# Mutating a minibinder against a Bacillales ATPase

The target is an ATPase from Bacillales, possibly a single domain of it: MVDVFTEITINCPREQVSEYAANPDKAPEWYVNINSAEWQTPKPLQVGSKIAFKANFLGRQLAYVYEVTEFSPGHKLVMRTANGPFPMETTYTWDSGGSSRTTRMTLRNKGNPAGFSMIFSPFMSLMMKRANQKDLNKVKLIMETRL

The starting binder is: ESPKKALKKALKKALEILKQNNSKKTIEEVANMLIFIAGMMDMDDDDDDDDDDITKFIKKQLKKLLGKKDIDSLIEVIEKIIAKLEQ

Folding the sequences together gives this model.
Amino acid sequence: MVDVFTEITINCPREQVSEYAANPDKAPEWYVNINSAEWQTPKPLQVGSKIAFKANFLGRQLAYVYEVTEFSPGHKLVMRTANGPFPMETTYTWDSGGSSRTTRMTLRNKGNPAGFSMIFSPFMSLMMKRANQKDLNKVKLIMETRL
Amino acid sequence: ESPKKALKKALKKALEILKQNNSKKTIEEVANMLIFIAGMMDMDDDDDDDDDDITKFIKKQLKKLLGKKDIDSLIEVIEKIIAKLEQ
């Protein structure tokens, strides 16, 4: 099983952070490997929304299609995909960081690799942790420098 | 060096699996997972320190698997990476 949890405190109000980070059109600004987001369902974002995130993968452009399975604006977003070697679920939460001017943002990536893929779970988890920490640091930088 | 140590352990287990089961399905699954691993390493671009050259070597070897490979080529790629990680 892969279950990677990361969190960060951002000196920016929760509603601003969540509005930015939950917007698929903003994903290329803070995910290093995402080039664009293509909506496969109409805006606005809601349960059942499908977004194809286009990424560079070994010099090739691939699309990862995520479906929103839970959405509580300002508080929680859950998406899942089956485009990798095993299904993955991504959960974002946004909470007070101890004041109305700070946000605790969390990111959880869960998957259950099967068969031989399980032998790589420790490596994949370590790499996802590093990547997710970098992604959350980028959100923090963006939100704290564009006030 | 925790991610490189985890990768070395996984690669040694992959060799054991391939030695016990060399079916076409198993070979494809191992190759596809290694290609996925190469993609993850390519996304984690860190241009500092001695490990950069080792990471470049690993990515180069794994990218050879984008063409279809037989069991001998797959084992060779895995063994070369393990040897590099043990330096």
């Amino acid at each position: 099983m892969v279950d990677v949890f990361t969190e960060i405190t951002i000196n920016c109000p929760r509603e601003q952070v969540s509005e930015y980070a939950a917007n698929p059109d903003k994903a290329p600004e803070w995910y290093v490997n995402i080039n664009s987001a293509e909506w496969q369902t109409p805006k606005p974002l809601q349960v059942g929304s499908k977004i194809a995130f286009k990424a560079n993968f070994l010099g090739r452009q691939l699309a990862y299609v995520y479906e929103v399975t839970e959405f509580s604006p300002g508080h929680k977003l859950v998406m899942r995909t089956a485009n990798g070697p095993f299904p993955m679920e991504t959960t974002y939460t946004w909470d007070s960081g101890g004041s109305s001017r700070t946000t605790r943002m969390t990111l959880r990536n869960k998957g259950n690799p099967a068969g031989f893929s399980m032998i790589f779970s420790p490596f994949m988890s370590l790499m996802m942790k590093r990547a997710n920490q970098k992604d959350l640091n980028k959100v923090k930088l963006i939100m704290e420098t564009r006030l | 060096e925790s991610p490189k140590k985890a990768l070395k352990k996984a690669l040694k287990k992959a060799l054991e699996i391939l030695k016990q089961n060399n079916s076409k399905k198993t070979i494809e699954e191992v190759a596809n997972m290694l290609i996925f691993i190469a993609g993850m390493m390519d996304m984690d671009d860190d241009d500092d320190d001695d490990d950069d050259d080792i990471t470049k070597f690993i990515k180069k070897q794994l990218k050879k698997l984008l063409g279809k490979k037989d069991i001998d080529s797959l084992i060779e790629v895995i063994e070369k990476i393990i040897a590099k990680l043990e330096q």

All structures and outcomes here come from computed predictions, not from measurements of binding.

## Step 1

Bearing Pro3 to Arg, Ile35 to Trp and Met40 to Ile, the binder is predicted to bind much less strongly. In helix 1, Arg3 gives up proline's contact with target Phe123 and lands beside target Arg130, where the like charges probably repel. In helix 2, Trp35 reaches target Leu58 and Arg60, while Ile40 trades target Met124 and Met128 for Met127. The starting design remains the parent sequence.

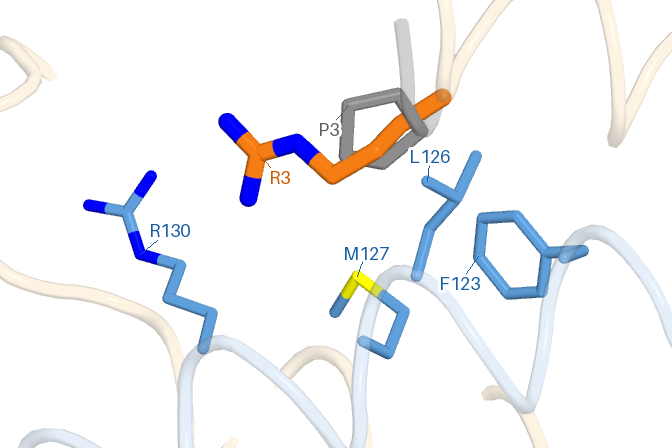
Pro3 to Arg, with the old side chain gray, the new one orange, and target Phe123, Leu126, Met127 and Arg130 blue. Throughout, dashed lines are the polar contacts of just the one model drawn; a bond that most other predictions lack is treated as absent in the text.

## Step 2

Swap in Leu7 to Phe and Ala14 to Ser, both in helix 1, and predicted binding ends up weaker. Phe7 meets the same target rings as leucine, Phe120 and Phe123, and Ser14 touches target Phe116. However, binder Ala6 loses target Pro122 and binder Met41 loses target Phe123, so the extra bulk may nudge its neighbours away. Neither mutation is kept.

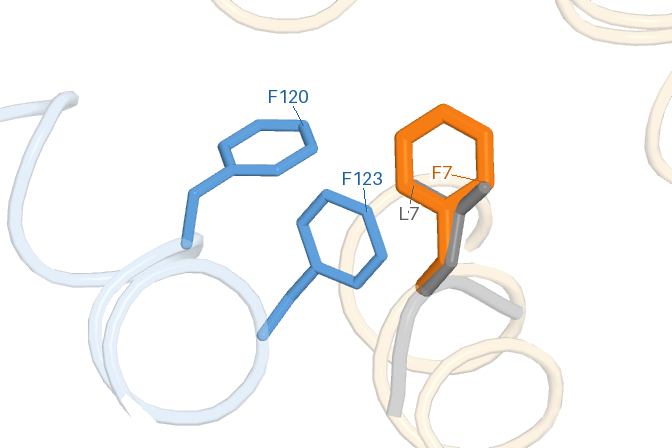
Leu7 to Phe beside target Phe120 and Phe123.

## Step 3

For the variant with Leu7 to Met, Glu29 to Gln and Leu66 to Ile, predicted binding deteriorates sharply. Met7 keeps target Phe123 but lets go of Phe120, suggesting that leucine bridges the two rings better. Gln29 settles against target Phe116, and Ile66 in helix 3 still meets target Leu58. These modest changes don't fully explain so large a drop. The parent sequence stays.

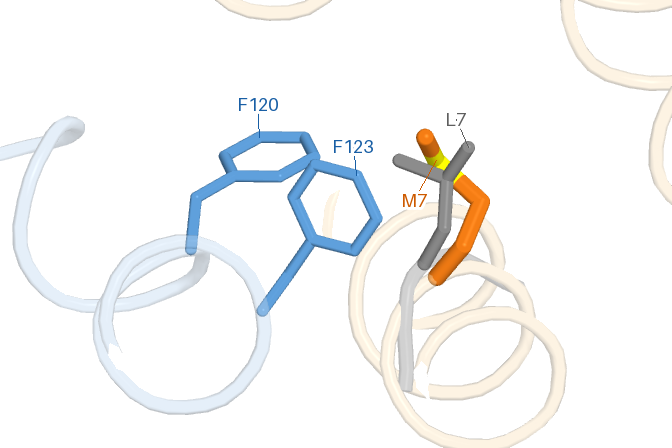
Leu7 to Met with target Phe120 and Phe123.

## Step 4

In the variant with Leu7 to Met, Met33 to Leu and Asp44 to Tyr, the modelled interaction is weakened. Met7 again misses target Phe120, and the shorter Leu33 no longer reaches target Met124. Tyr44 in helix 2 stays against target Met127 but, being uncharged, cannot keep aspartate's salt bridges to target Arg130 and Lys134. Any of these losses could contribute, and the set is dropped.

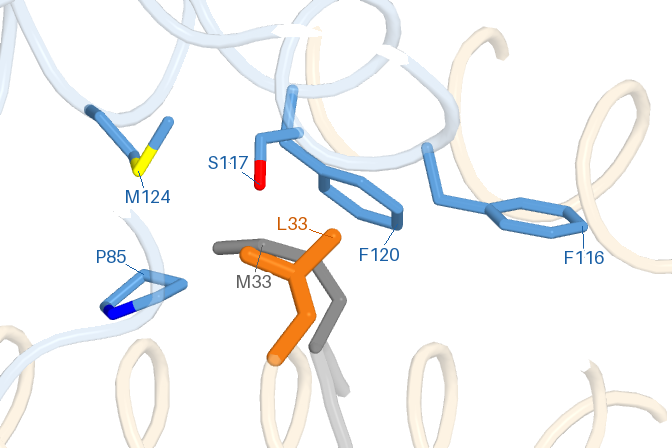
Met33 to Leu among target Pro85, Phe116, Ser117, Phe120 and Met124.

## Step 5

Bearing Ala14 to Arg, Gly39 to Val and Met43 to Gln, the binder is expected to bind far less strongly. The prediction cannot place it reliably, so there are no new contacts to interpret. In the parent sequence, which stays, Ala14 lies near target Ile119 and Phe120, Gly39 near target Phe57 and Leu58, and Met43 against target Asn33. A long, charged arginine may fit poorly in that first hydrophobic spot.

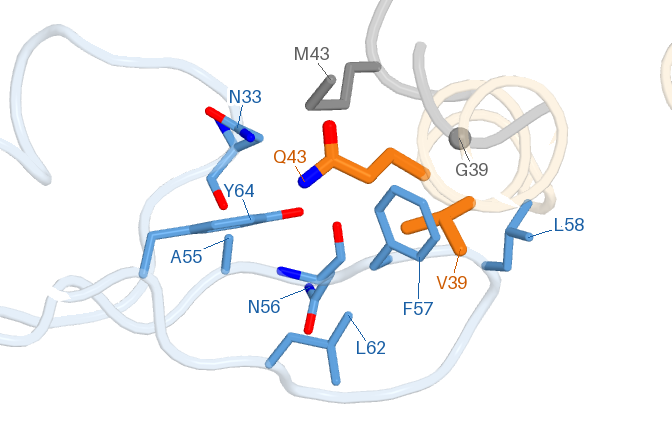
Met43 to Gln and Gly39 to Val, laid onto the parent's pose, near target Asn33, Phe57, Leu58 and Tyr64.

## Step 6

Swap in Leu7 to Met, Phe36 to Tyr and Lys63 to Gln, and the result is a weaker predicted binder. Tyr36 keeps target Phe57, Pro85 and Met124, and Gln63 keeps target Leu58. The visible loss is once more between Met7 and target Phe120, though putting a tyrosine hydroxyl among nonpolar groups could also cost something. Nothing carries forward.

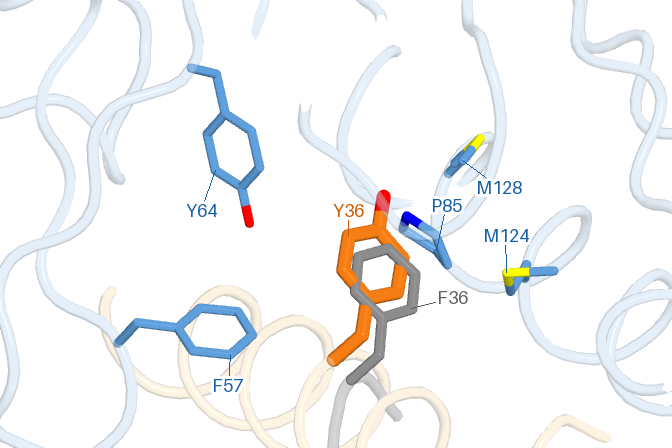
Phe36 to Tyr among target Phe57, Tyr64, Pro85, Met124 and Met128.

## Step 7

For the variant with Ala6 to Leu and Val30 to Leu, predicted binding improves. Leu6 in helix 1 keeps target Pro122 and Phe123 and extends to Leu126. Leu30 in helix 2 spans target Phe116 and Phe120, where valine reaches only the first. Binder Ala14, Thr26 and Ile37 also gain contacts. Both leucines plausibly fill spare room along the hydrophobic target helix, and they enter the parent sequence together.

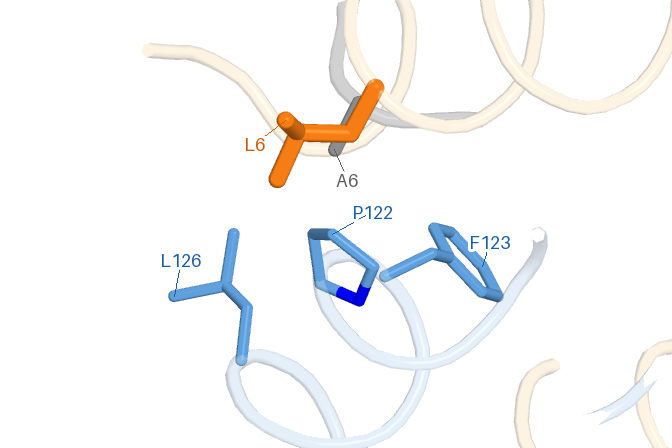
Ala6 to Leu beside target Pro122, Phe123 and Leu126.

## Step 8

In the variant with Glu1 to Met, Leu6 to Lys and Asp44 to Tyr, the computed interaction is roughly preserved. Met1 makes no lasting contact. Lys6 touches the same target residues as leucine, presumably through its hydrocarbon stem. Tyr44 loses the salt bridges to target Arg130 and Lys134 and a backbone hydrogen bond to the latter, so those links are either dispensable here or offset by the other mutations. The parent sequence is unchanged.

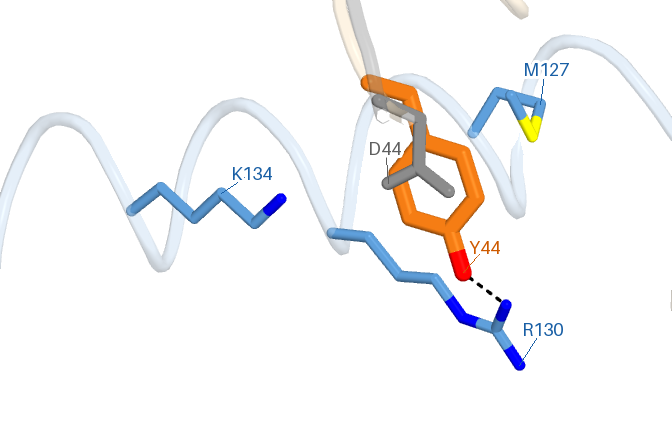
Asp44 to Tyr with target Met127, Arg130 and Lys134.

## Step 9

Bearing Pro3 to Val, Phe36 to Asn and Asp44 to Asn, the binder is predicted to bind less strongly. Val3 touches more of the target helix, and Asn44 exchanges its salt bridges for hydrogen bonds to the backbone of target Met127 and Ala131. Small, polar Asn36 largely vacates the ring's place against target Phe57, Pro85 and Met124, a plausible source of the loss. All three are discarded.

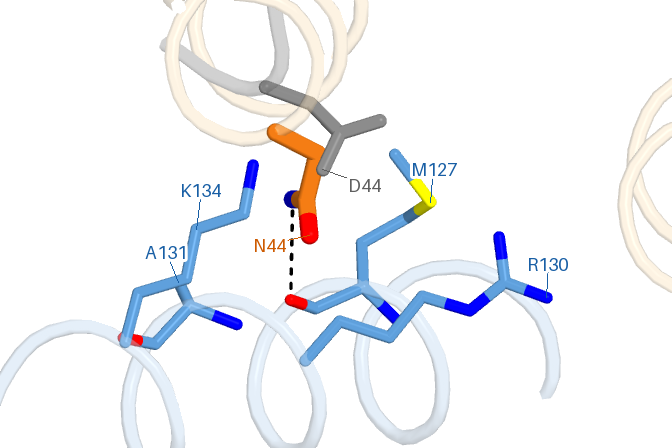
Asp44 to Asn near target Met127, Arg130, Ala131 and Lys134.

## Step 10

Swap in Glu1 to Asp, Leu6 to Phe, Leu34 to Phe and Leu66 to Ala, and modelled binding ends up far weaker. Asp1 stays peripheral, and neither new ring finds an additional partner. Ala66 loses leucine's hold on target Leu58 and Arg60, while binder Glu29 and Met33 come away from target Phe116. Crowding on one side and a gap on the other could explain it. The parent sequence stands.

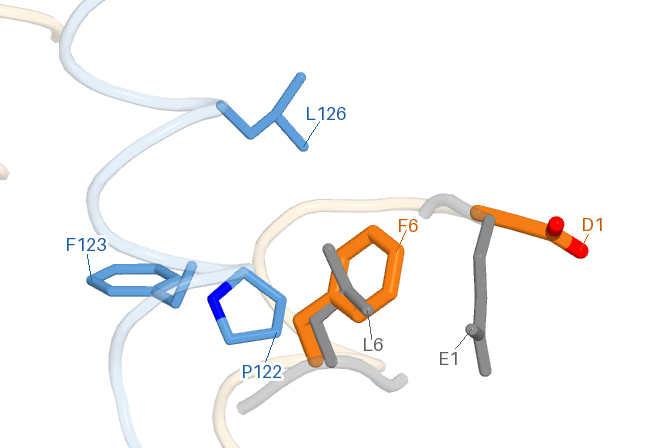
Leu6 to Phe and Glu1 to Asp with target Pro122, Phe123 and Leu126.

## Step 11

For the variant with Ile17 to Val, Met33 to Val, Ile35 to Phe and Gly39 to Met, binding is expected to improve. Ile35 and Gly39 only graze the target, whereas Phe35 lies against target Phe57, Leu58, Arg60 and Leu62, and Met39 reaches target Phe57 and Tyr64. Helix 2 thus covers more of a largely hydrophobic patch of strand and loop.

That gain may outweigh the trimming elsewhere: Val17 loses target Ile119, and Val33 keeps only target Phe116 and Phe120. Binder Glu29 also gains a hydrogen bond to the backbone of target Phe116. All four mutations join the parent sequence.

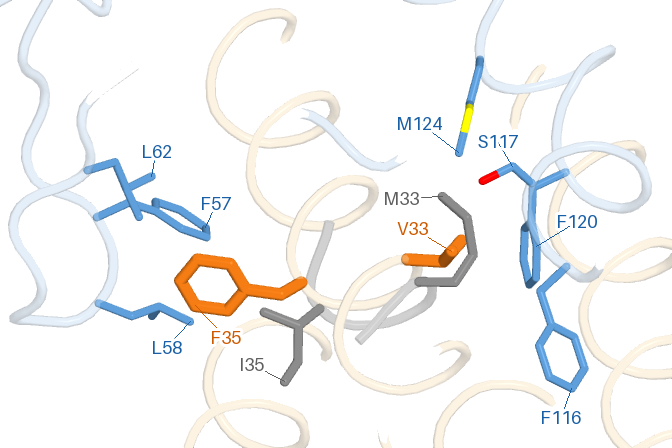
Met33 to Val and Ile35 to Phe with target Phe57, Leu58, Leu62, Phe116 and Phe120.

## Step 12

In the variant with Glu1 to Tyr, Leu7 to Tyr, Leu11 to Ala and Phe35 to Leu, the predicted interaction is weakened. The tyrosines add no partners. Ala11 and binder Leu30 fall away from target Phe120, and Leu35 merely brushes target Phe57 and Leu58. Thinner packing on both hydrophobic patches is the likely cost, and the variant is set aside.

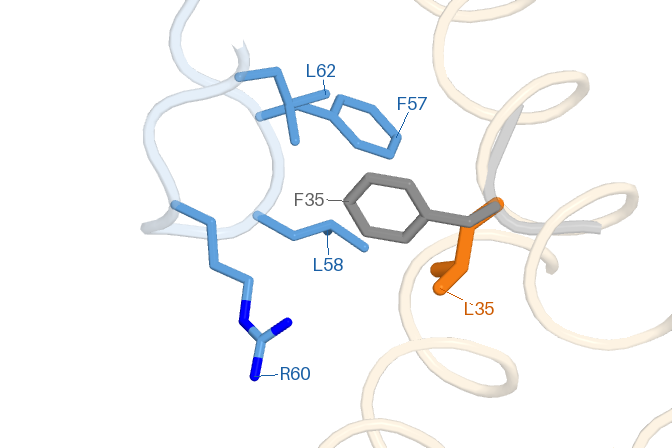
Phe35 to Leu beside target Phe57, Leu58, Arg60 and Leu62.

## Step 13

Bearing Ile37 to Val, Met43 to Gln and Leu66 to Gln, the binder is predicted to bind more strongly. Val37 keeps target Phe120 and Phe123 but releases Met124, and binder Phe36 shifts from that methionine toward target Tyr64 and Gly84. Gln43 touches target Val32 as well as Asn33. Gln66 replaces a contact with target Arg60 by a hydrogen bond to the backbone of target Leu58.

Polar amides may suit these target loops, though no mutation is tested alone. The result also suggests that Gln43 is not by itself the trouble in step 5. This becomes the parent sequence.

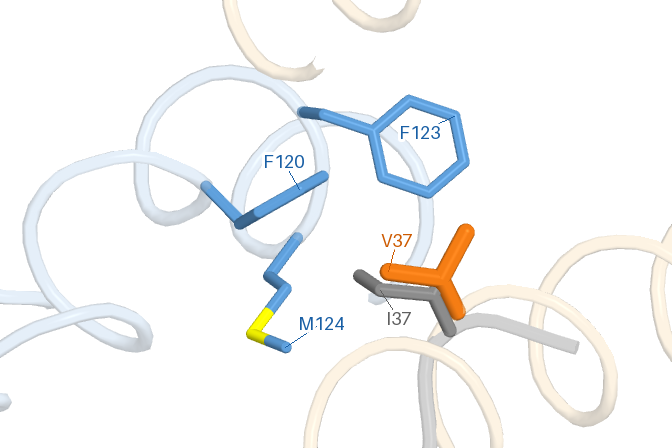
Ile37 to Val with target Phe120, Phe123 and Met124.

## Step 14

Swap in Val17 to Ile, Thr26 to His, Phe35 to Arg and Met41 to Tyr, and computed binding ends up weaker. Ile17 regains target Ile119, while His26 and Tyr41 keep their predecessors' partners. Arg35 retains only a glancing contact with target Phe57, so giving up the ring's broad nonpolar coverage looks like the main cost. None is retained.

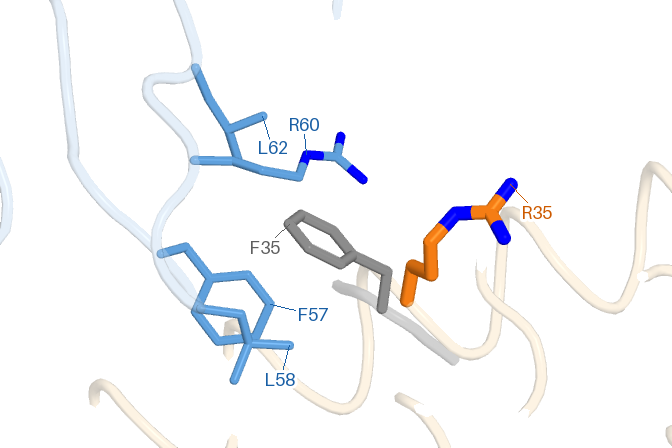
Phe35 to Arg near target Phe57, Leu58, Arg60 and Leu62.

## Step 15

For the variant with Lys13 to Glu and Leu18 to Val, predicted binding persists about unchanged. Glu13 loosens from target Ile119, Val18 loses a faint contact with target Phe116, and binder Gln43 gains a hydrogen bond to target Asn33. These helix 1 positions seem peripheral, since even a charge reversal is tolerated. The parent sequence stays as it is.

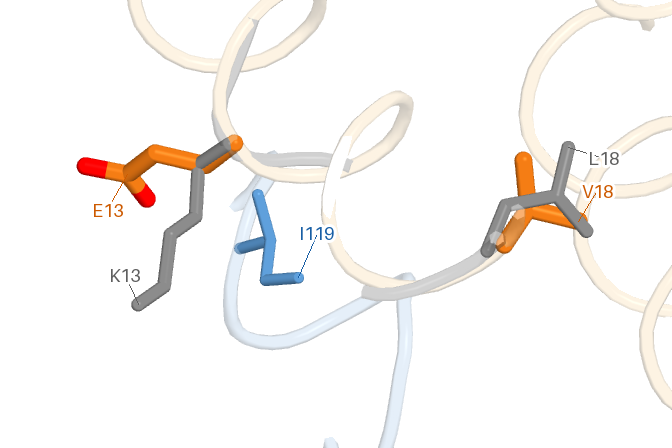
Lys13 to Glu and Leu18 to Val with target Ile119.

## Step 16

In the variant with Leu6 to Phe, Leu7 to Phe, Leu30 to Ile and Gln43 to Lys, the modelled interaction is greatly weakened. Phe7 keeps its partners, but Phe6 loses target Pro122 and Leu126, Ile30 loses target Phe120, and Lys43 loses target Asn33. Even the unchanged binder Phe35 slips off target Phe57 and Leu62, hinting that the whole binder sits differently. The set is dropped.

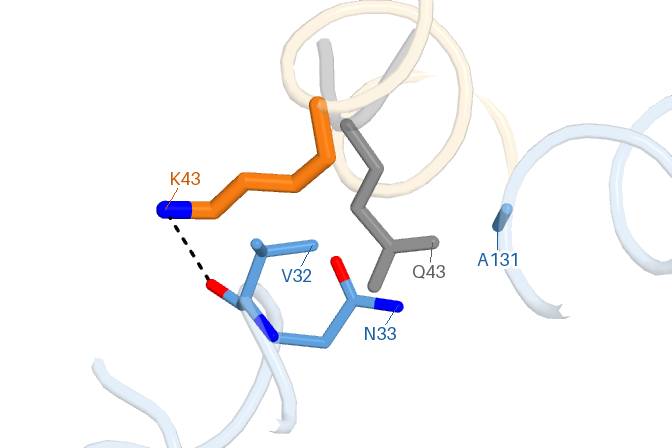
Gln43 to Lys beside target Val32, Asn33 and Ala131.

## Step 17

Bearing Pro3 to Leu, Asp42 to Lys, Asp44 to Tyr and Gln66 to Thr, the binder is expected to bind much less strongly. Leu3 gains contacts and Lys42 stays on target Phe57, but Tyr44 forfeits the salt bridges and Thr66 the hydrogen bond to target Leu58. Binder Lys69 also ends up near target Arg60. Since Tyr44 is tolerated in step 8, the combination of lost polar links and a more positive binder is the likelier explanation. The parent sequence holds.

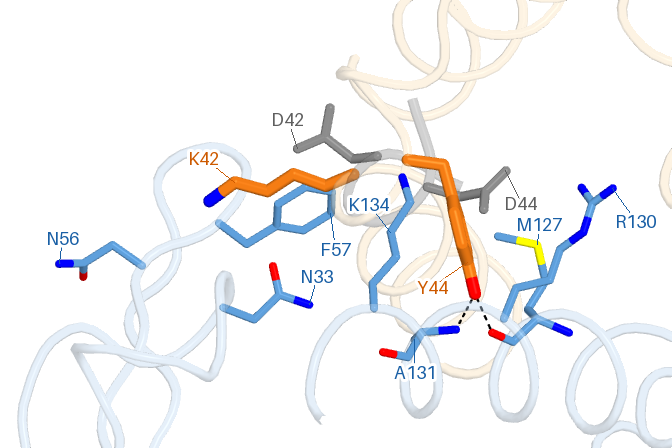
Asp44 to Tyr and Asp42 to Lys with target Phe57, Met127, Arg130 and Lys134.

## Step 18

Swap in Leu6 to Phe, Phe36 to Met and Asp42 to Leu, and you get a weaker predicted binder. Phe6 keeps leucine's partners, and Leu42 adds target Leu58. Met36 holds target Pro85 but loses Tyr64 and Gly84, suggesting that a flat ring fits there better. Binder Met39 and Lys59 lose contacts too. These mutations are left behind.

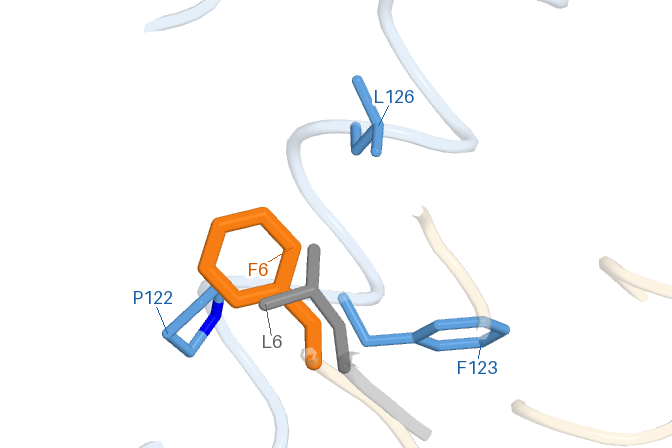
Leu6 to Phe against target Pro122, Phe123 and Leu126.

## Step 19

For the variant with Lys13 to Arg, Leu30 to Ile, Phe35 to Val and Met39 to Leu, computed binding deteriorates greatly. Arg13 still meets target Ile119, and Leu39 trades target Leu62 for Tyr64. Ile30 again misses target Phe120, Val35 keeps only target Phe57, and binder Val33 loses target Phe116. The beta-branched replacements at 30 and 35 appear to lack the necessary reach, and the variant is not adopted.

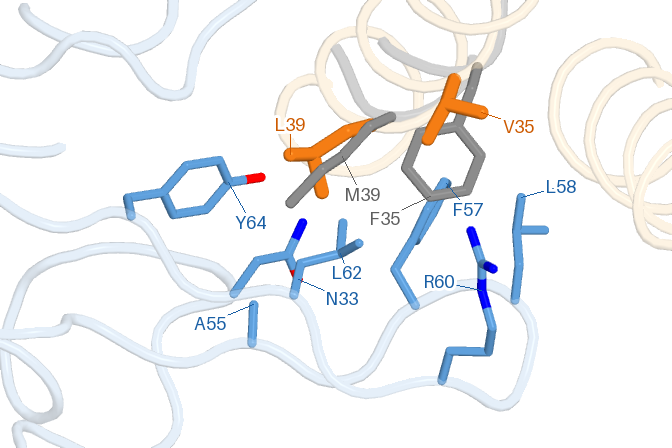
Met39 to Leu and Phe35 to Val among target Asn33, Phe57, Leu58, Arg60, Leu62 and Tyr64.

## The resulting design and what the target wants

The best design is the parent sequence from step 13, which also carries the mutations of steps 7 and 11 and is predicted to bind far better than the start: ESPKKLLKKALKKALEVLKQNNSKKTIEELANVLFFVAMMMDQDDDDDDDDDDITKFIKKQLKKLQGKKDIDSLIEVIEKIIAKLEQ

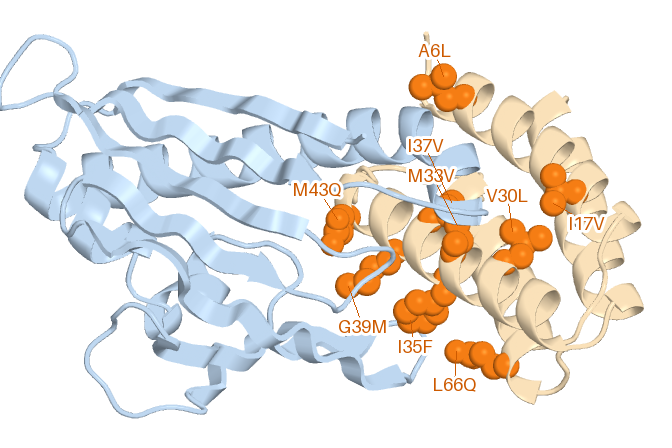
The final complex, with the target pale blue, the binder pale orange and the side chains that differ from the start as orange spheres.

The predictions favor aliphatic side chains against the target helix bearing Phe116, Phe120 and Phe123. Binder leucines at 6, 7, 11, 30 and 34 carry this face, with valine sufficient at 33 and 37. Shape seems to matter more than bulk: every variant with an aromatic residue at 6, 7 or 34, methionine at 7 or isoleucine at 30 fares worse.

Against the target patch around Phe57, Leu62, Tyr64 and Pro85, they favor large hydrophobic residues, namely binder Phe35, Phe36 and Met39. Variants that replace either ring with an aliphatic or more polar side chain all lose ground.

At the rim, they favor polar partners: binder Gln43 by target Asn33, and binder Glu29 and Gln66 bonding to target backbone. Binder Asp44 pairs with target Arg130 and Lys134, although one variant does as well without it. Added positive charge near those basic residues looks best avoided. Because every step combines mutations, each single-position preference remains an inference.